Client: An asparagine stands out among the leucines of this mostly helical site on my target, a bacterial HPt domain-containing protein.

The target sequence: MQIDRARALQELGISEKLFNELLEIFIEQTESALKIFEETVYNKDYEEIRKNAHFIKGSAGNLRIDGIQGMAKEIERGAIEQQDIIVIKNNIGKLRVFFEEVKKEVSDG

The starting nanobody: DVQLQESGGGLVQAGGSLRLSCAASGSISDLWLVGWWRQAPGKEREFVARIDYTGRISLADSVKGRFTISIDSAENTLALQMNRLKPEDTAVYYCFAFHGGAYWGQGTQVTVSS

Predicted complex (target, then binder):
């Protein structure tokens, strides 16, 4: 489970309706960002990988989605350090798995 | 923390226009999300319009074609231009920012007389 609704609502101090609206924005933004990874990894564009991971990290943190925030932080760090692109690609794969879990949790709720 | 202050509310006849403004304590364009929600008497607060940090704009279906949301970078304000106002638009309008947390302004009353 990627979304701890009770914790997020408590920490953010917002209604469930507003939280659901913000989750929809997060999903749209993250879908877009994951597509950017396809090009930037193919091109080994570490600066664009870093920027993209930074955006996902911030968005997930804003909504208290710790799993996505943590994986995005790892990808960002890897890009800064210019890790072997295969390691970055594997971590992006894990991020996509977490993101698919988020989408399922939002659609099932 | 983000501090928000609305202005521009008032009384207007149906068919009229109002422009709301929201001043923020930090750079508005750096915020993950800014927007306007409203609360009519006896109802829950509802979404009106938003701009996310990528510049993507969204409006509630009930206000599309009538309301426009924008950021004035020079004045560091969020604006809501409201045209062809209806009595159903009567509400307290709240400026909202989401950046590490949720931040609300104090609200400004908009009253549309028939």
């Amino acid at each position: 489970m990627q979304i701890d609704r009770a914790r997020a609502l408590q920490e953010l101090g917002i209604s469930e309706k507003l939280f659901n609206e913000l989750l929809e924005i997060f999903i749209e933004q993250t879908e877009s960002a994951l597509k950017i990874f396809e090009e930037t990894v193919y091109n080994k564009d570490y600066e664009e990988i870093r920027k993209n991971a930074h955006f996902i990290k911030g968005s997930a943190g804003n909504l208290r989605i710790d799993g996505i925030q943590g994986m995005a932080k790892e990808i960002e760090r890897g890009a800064i350090e210019q890790q072997d692109i295969i390691v970055i690609k594997n971590n992006i794969g894990k991020l996509r798995v977490f993101f698919e879990e988020v989408k399922k949790e939002v659609s099932d709720g | 923390d983000v501090q928000l202050q609305e202005s521009g509310g008032g009384l207007v006849q149906a068919g009229g226009s109002l422009r709301l403004s929201c001043a923020a304590s930090g750079s508005i364009s750096d915020l993950w999300l800014v927007g306007w929600w409203r609360q009519a008497p006896g109802k829950e607060r509802e979404f009106v319009a938003r701009i996310d940090y990528t510049g993507r704009i969204s409006l509630a279906d009930s206000v599309k074609g009538r309301f426009t949301i924008s950021i004035d970078s020079a004045e560091n304000t969020l604006a809501l231009q409201m045209n062809r106002l209806k009595p159903e638009d009567t509400a307290v309008y709240y400026c909202f920012a989401f950046h590490g947390g949720a931040y609300w302004g104090q609200g400004t009353q908009v009253t549309v007389s028939s």

Consultant: That is target Asn62, met by binder Trp32, Phe98 and Gly100. Nearby, target Leu18, Leu22 and Ile25 form a hydrophobic strip. Numbering is sequential along each chain, with no antibody scheme. All structures and outcomes here are computed predictions, and none comes from an assay.

Client: Binder Tyr53 in CDR2 rests on target Phe55, and Ala102 in CDR3 grazes target Ile14. Suppose we have Tyr53 to Val and Ala102 to Leu. Is that a poorer binder?

Consultant: Yes, a far poorer one is predicted, with no reliable pose. Lost aromatic packing or crowding at 102 could be responsible, but the edits cannot be separated. The start remains the working design.

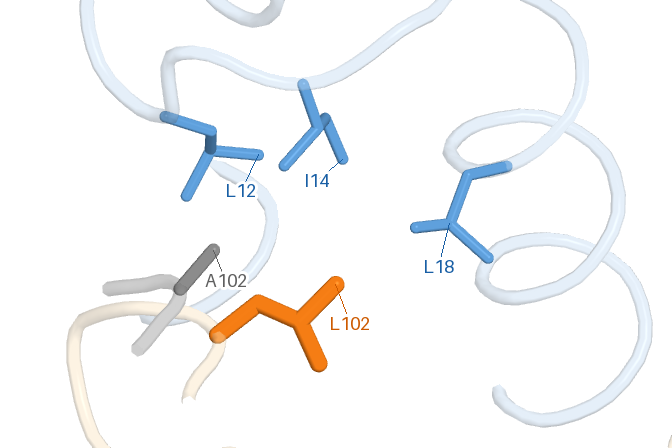
Ala102 to Leu, with the old side chain gray, the new one orange, and target Leu12, Ile14 and Leu18 blue. Each close-up shows one of several predicted models, with close polar atoms joined by dashes; the text follows the consensus of the predictions, so the two can differ.

Client: Does Ala102 to His alone, beside target Ile14, lose or gain affinity?

Consultant: It loses predicted affinity. The histidine reaches target Leu12 and hydrogen-bonds to Asn62, but the pose shifts. Binder Phe98 trades target Leu12 for Ser59, while binder Trp32 and Phe96 leave target Asn62 and Leu18, respectively. Making room apparently costs more than it returns.

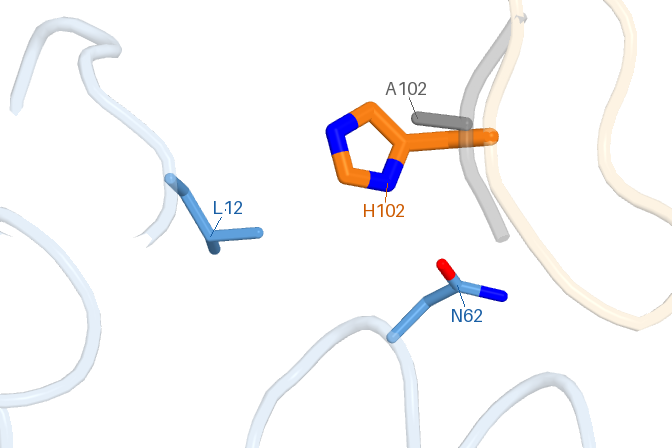
Ala102 to His near target Leu12 and Asn62, with the old binder laid onto the new pose.

Client: Binder Arg56 in CDR2 brushes target Glu28. How does Arg56 to Phe affect affinity?

Consultant: No discernible effect is predicted. The ring finds no lasting partner, and the arginine probably contributes little to begin with. The edit is left behind.

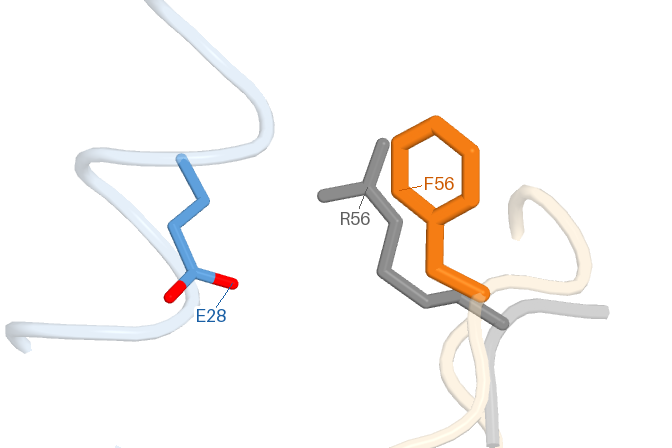
Arg56 to Phe beside target Glu28.

Client: Binder His99 in CDR3 just reaches target Asn62. Does the His99 to Gln variant hold on more tightly?

Consultant: Seemingly yes, as modelled. Glutamine touches target Asn62 just as lightly, so the contacts do not explain the gain. This variant becomes the working design.

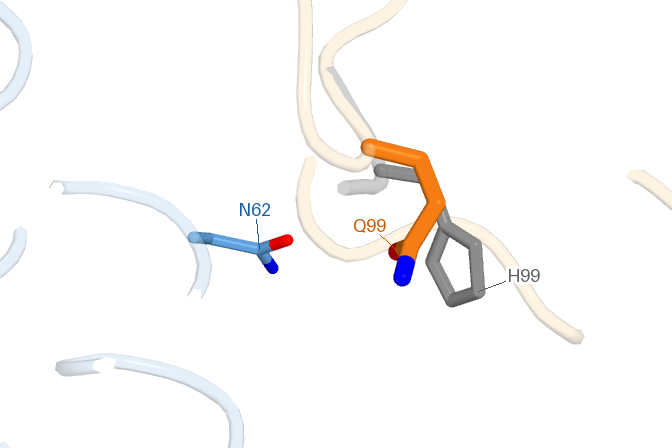
His99 to Gln beside target Asn62.

Client: Binder Phe96 in CDR3 lies against target Leu18. Would Phe96 to Ala make a poorer binder?

Consultant: Yes, a poorer one is expected. Alanine has no stable contact with the target. Binder Trp32 also loses target Ile25 and its hydrogen bond to Ser59, and binder Phe98 loses target Leu12. The ring may both cover the strip and brace other contacts, and it stays.

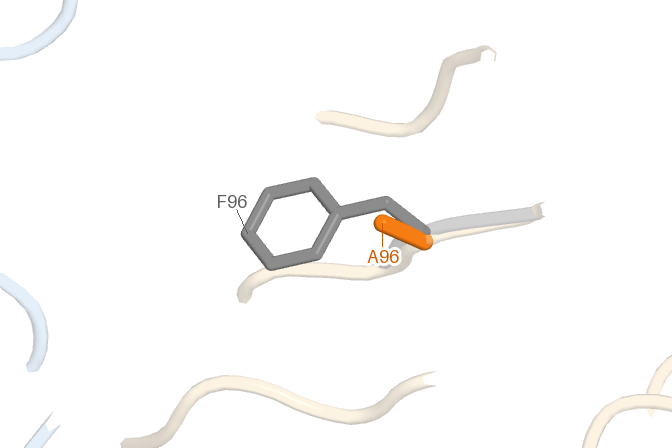
Phe96 to Ala, with the old binder laid onto the new pose and no target residue close enough to draw.

Client: In the working design, Arg56 hydrogen-bonds to target Ser32. Is affinity lost or gained with Arg56 to Gln?

Consultant: Neither, by prediction. Glutamine only skims target Glu28, and binder Trp104 leaves target Leu18. The arginine's hydrogen bond looks dispensable, perhaps because water can replace it, but nothing is gained, so Arg56 remains.

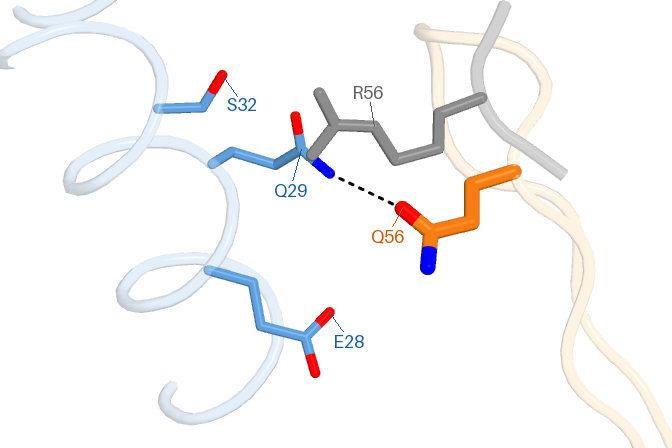
Arg56 to Gln with target Glu28, Gln29 and Ser32.

Client: Binder Ala102 now lightly touches target Leu12 and Ile14. What is the effect of Ala102 to Trp?

Consultant: Computed affinity falls sharply, and no dependable pose emerges. Together with the histidine variant, this suggests there is little room for a large side chain here.

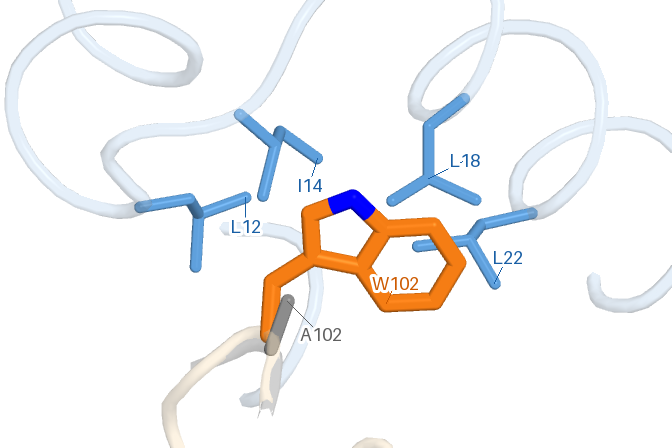
Ala102 to Trp laid onto the earlier design's pose, with target Leu12, Ile14, Leu18 and Leu22.

Client: Binder Phe98 in CDR3 nestles among target Leu12, Leu22, Asn62 and Leu63. Does Phe98 to Tyr grip more tightly?

Consultant: Seemingly not; its modelled grip loosens. Tyrosine hydrogen-bonds to the backbone of target Asn62 and keeps the other contacts except Leu12. A hydroxyl must shed water to enter this leucine-lined pocket, and the new bond may not repay that cost.

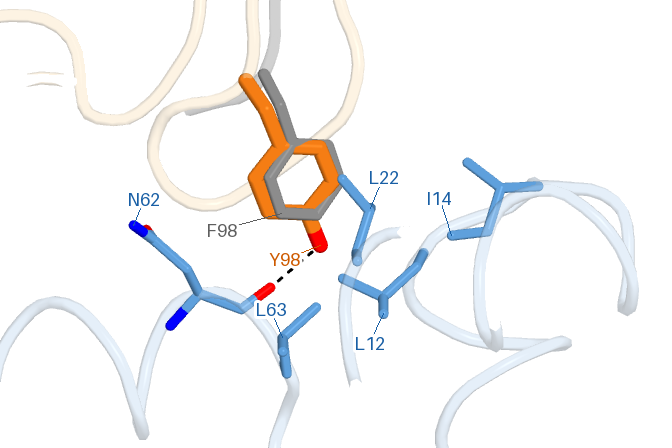
Phe98 to Tyr among target Leu12, Ile14, Leu22, Asn62 and Leu63.

Client: Binder Leu33 in CDR1 meets target Ile25, and binder Phe96 covers target Leu18. Suppose Leu33 to Tyr comes with Phe96 to Ile. Is the binder poorer?

Consultant: Yes, it is predicted to be. Tyr33 spans target Leu22 and Ile25, and Ile96 retains target Leu18. Target Glu21 gains packing from binder Phe47 and a salt bridge with binder Arg50, but loses its hydrogen bond to binder Trp37. Binder Trp104 also leaves target Leu18. The framework may sit less well, though neither edit can be blamed alone.

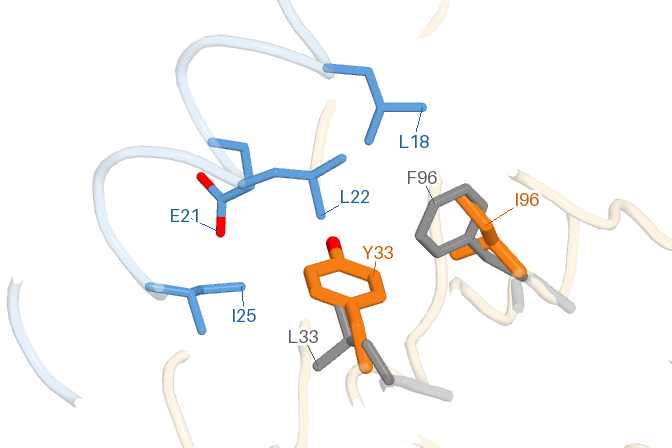
Leu33 to Tyr and Phe96 to Ile with target Leu18, Glu21, Leu22 and Ile25.

Client: Binder Asp52 in CDR2 hydrogen-bonds to target Gln29. Can you tell me whether Asp52 to Leu loses or gains affinity?

Consultant: Neither gain nor loss is computed. Leucine lies against target Ile25 and Gln29, while binder Leu33 loses target Ile25. The new packing seems only to offset what is lost, and Asp52 stays.

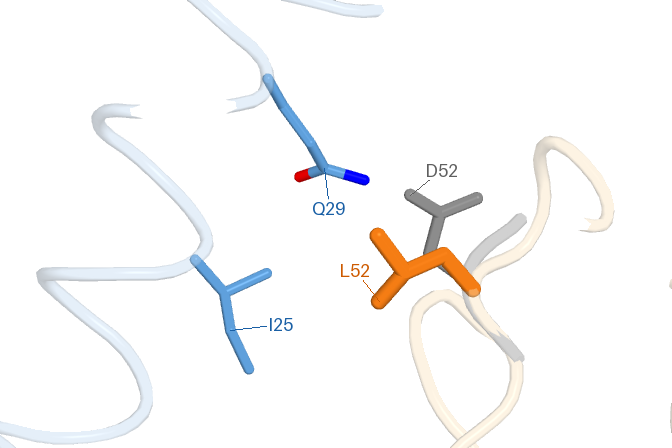
Asp52 to Leu with target Ile25 and Gln29.

Client: Next to that Asp52 bond, binder Tyr53 leans on target Gln29 and Phe55. How do you assess Asp52 to Arg with Tyr53 to Trp?

Consultant: Predicted affinity decreases greatly. Arg52 meets target Ile25 and forms a salt bridge with Glu28, but the old bond to target Gln29 is gone. Trp53 keeps target Gln29 without Phe55, and binder Trp37 loses its bond to target Glu21. Two enlarged neighbors may overfill this region, although their separate effects are unknown.

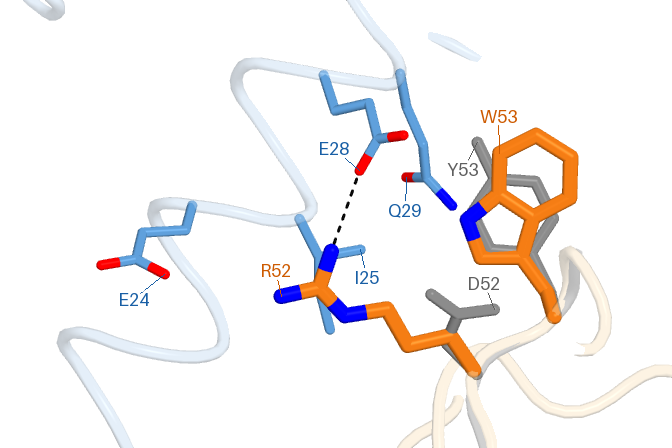
Asp52 to Arg and Tyr53 to Trp near target Glu24, Ile25, Glu28 and Gln29, with the old binder laid onto the new pose.

Client: Binder Leu33 still sits on target Ile25. Does Leu33 to Glu tighten the hold?

Consultant: Seemingly not; the expected hold is far looser, with no trustworthy pose. The likely reason is that a carboxylate would have to give up its water against the hydrophobic strip, with little in return.

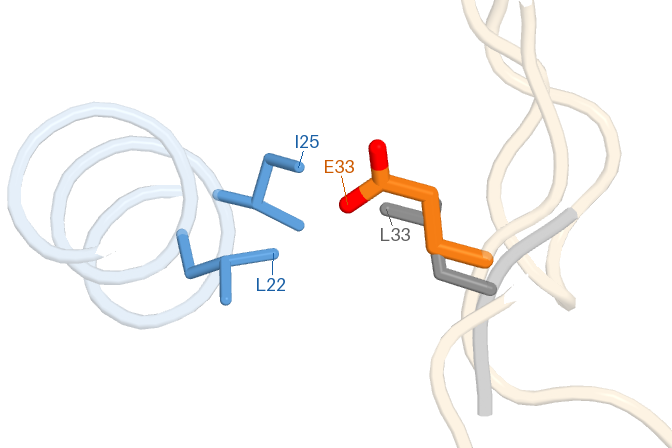
Leu33 to Glu with target Leu22 and Ile25.

Client: Suppose Tyr53 to Asn replaces the binder's ring against target Gln29 and Phe55. Would binding be poorer?

Consultant: No, it is predicted to be better. Asn53 hydrogen-bonds to target Gln29, and binder Thr54 takes over target Phe55, although binder Trp104 leaves target Leu18. The smaller polar residue may let CDR2 settle more comfortably. Asn53 joins Gln99 in the working design.

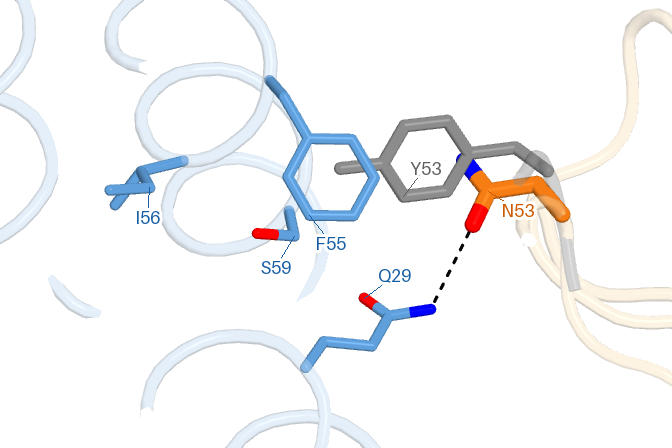
Tyr53 to Asn with target Gln29, Phe55, Ile56 and Ser59.

Client: Binder Val34 in CDR1 has no persistent contact with the target. Does Val34 to Ile lose or gain affinity?

Consultant: Neither, as computed. Isoleucine also stays clear of the target, which probably explains the indifference. Binder Arg56 comes to rest on target Glu28 without evident benefit, and Val34 is retained.

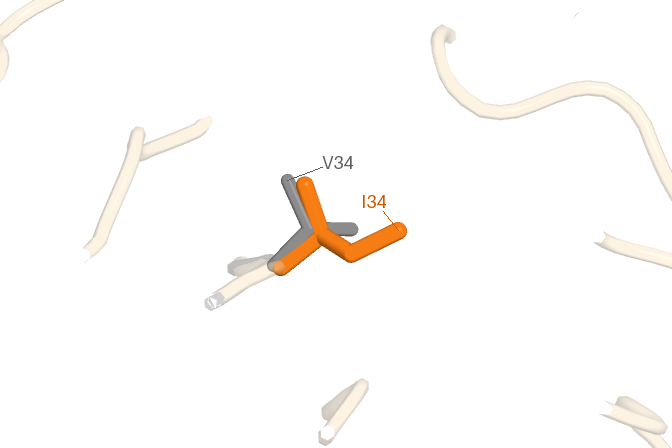
Val34 to Ile, with no target residue close enough to draw.

Client: Binder Thr54 touches target Gln29 and Phe55, while binder Phe98 fills the leucine-lined pocket by target Asn62. What does Thr54 to Ile with Phe98 to Tyr do to affinity?

Consultant: Modelled affinity drops steeply. Ile54 keeps only target Phe55. Tyr98 again gives up target Leu12 and bonds to the Asn62 backbone, and binder Gly100 loses its backbone hydrogen bond to target Arg64. Tyrosine alone is unfavorable in an earlier design, so it probably contributes, but isoleucine's share is not isolated.

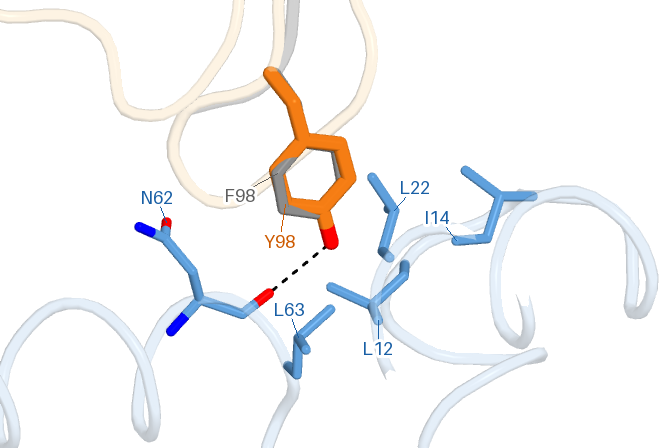
Phe98 to Tyr with target Leu12, Ile14, Leu22, Asn62 and Leu63.

Client: In that same pocket, does Phe98 to Leu hold the target more tightly?

Consultant: Seemingly not; the predicted grip weakens. Leucine keeps target Leu22 but loses Leu12, Asn62 and Leu63. Binder Trp32 picks up target Asn62, and binder Leu33 reaches target Leu22, apparently too little to make up for an underfilled pocket.

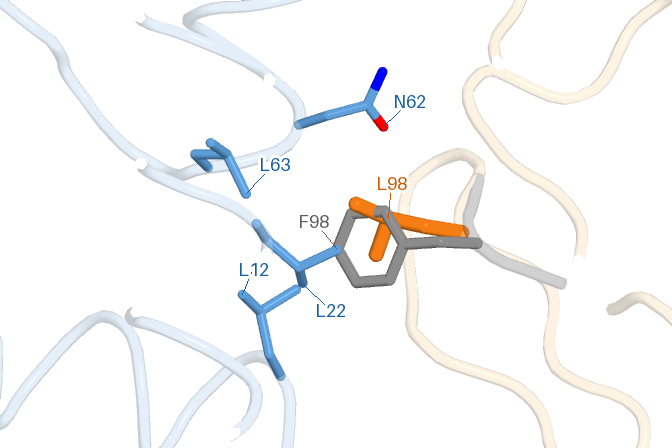
Phe98 to Leu with target Leu12, Leu22, Asn62 and Leu63.

Client: Binder Ser58 in CDR2 has no regular partner on the target. Would Ser58 to Lys leave us with a poorer binder?

Consultant: No, it is expected to be about as good as before. Lysine forms a salt bridge with target Glu24, but the cost of ordering and desolvating a long charged chain may cancel the attraction. Ser58 stays.

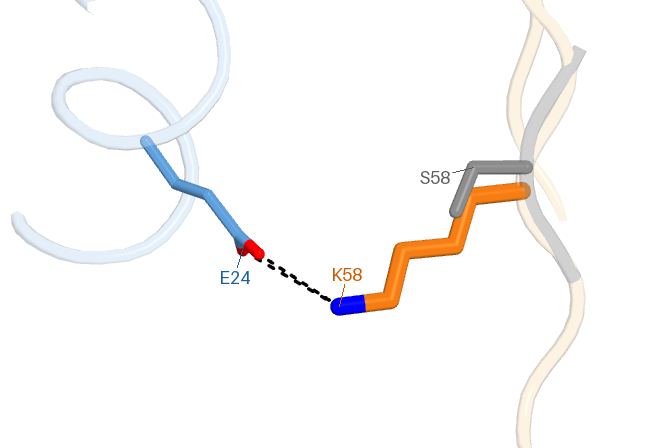
Ser58 to Lys beside target Glu24.

Client: Binder Leu33 contacts target Ile25, and binder Phe98 contacts target Leu12, Leu22, Asn62 and Leu63. Does Leu33 to Val with Phe98 to Leu lose or gain affinity?

Consultant: It gains predicted affinity, and both edits are carried forward. Val33 covers target Leu22 and Ile25, while Leu98 meets target Leu22 and Asn62. Target Asn62 also gains packing from binder Trp32 and a hydrogen bond from binder Gln99, and binder Trp104 returns to target Leu18. Since Leu98 alone is unfavorable, Val33 makes the difference in its company, perhaps because two smaller side chains let the surfaces close together. The effect of Val33 alone is unknown.

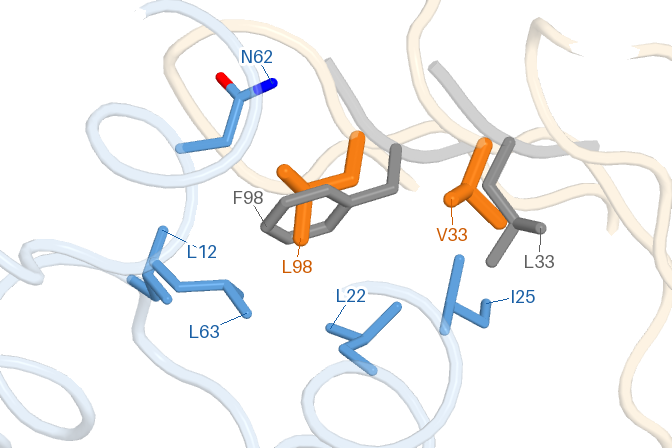
Leu33 to Val and Phe98 to Leu with target Leu12, Leu22, Ile25, Asn62 and Leu63.

Client: Which design is best overall?

Consultant: The one carrying Leu33 to Val, Tyr53 to Asn, Phe98 to Leu and His99 to Gln. It is predicted to bind far better than the start, and its interface is modelled with confidence.

Its sequence: DVQLQESGGGLVQAGGSLRLSCAASGSISDLWVVGWWRQAPGKEREFVARIDNTGRISLADSVKGRFTISIDSAENTLALQMNRLKPEDTAVYYCFALQGGAYWGQGTQVTVSS

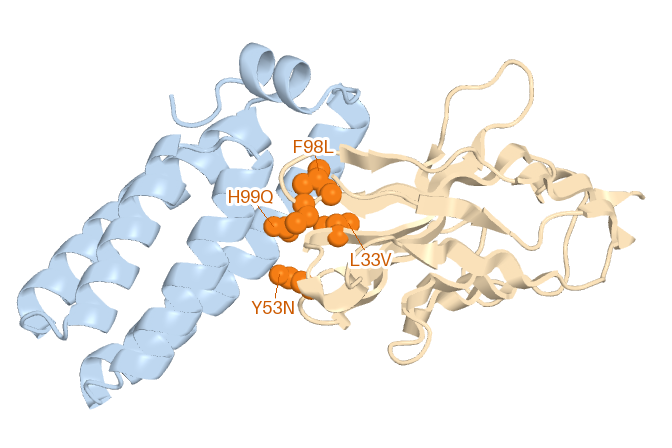
The whole final complex, with the target pale blue, the binder pale orange and the side chains that differ from the start as orange spheres.

Client: So what does this target want from a binder?

Consultant: The predictions favor well-fitted hydrophobic cover for the strip. Binder Trp37, Phe96 and Trp104 surround target Leu18, while binder Val33 and Leu98, best treated as a pair, converge on target Leu22. Binder Trp32 spreads across target Leu22, Ile25, Phe26, Ser59, Asn62 and Leu63, though no variant tests its importance.

Beside the strip, they favor compact polar partners. Binder Asp52 and Asn53 hydrogen-bond to target Gln29, with binder Thr54 against target Phe55, although leucine serves about as well at 52. Binder Gln99 bonds to target Asn62, and the binder's Gly100 backbone to target Asn62 and Arg64.

On the binder, they argue against bulk at 102, a negative charge at 33, alanine at 96, tyrosine at 98, and enlarging 52 and 53 together. The edits at 34, 56 and 58 make little difference. An added salt bridge or hydrogen bond does not by itself promise higher predicted affinity, so weigh it against the packing it disturbs.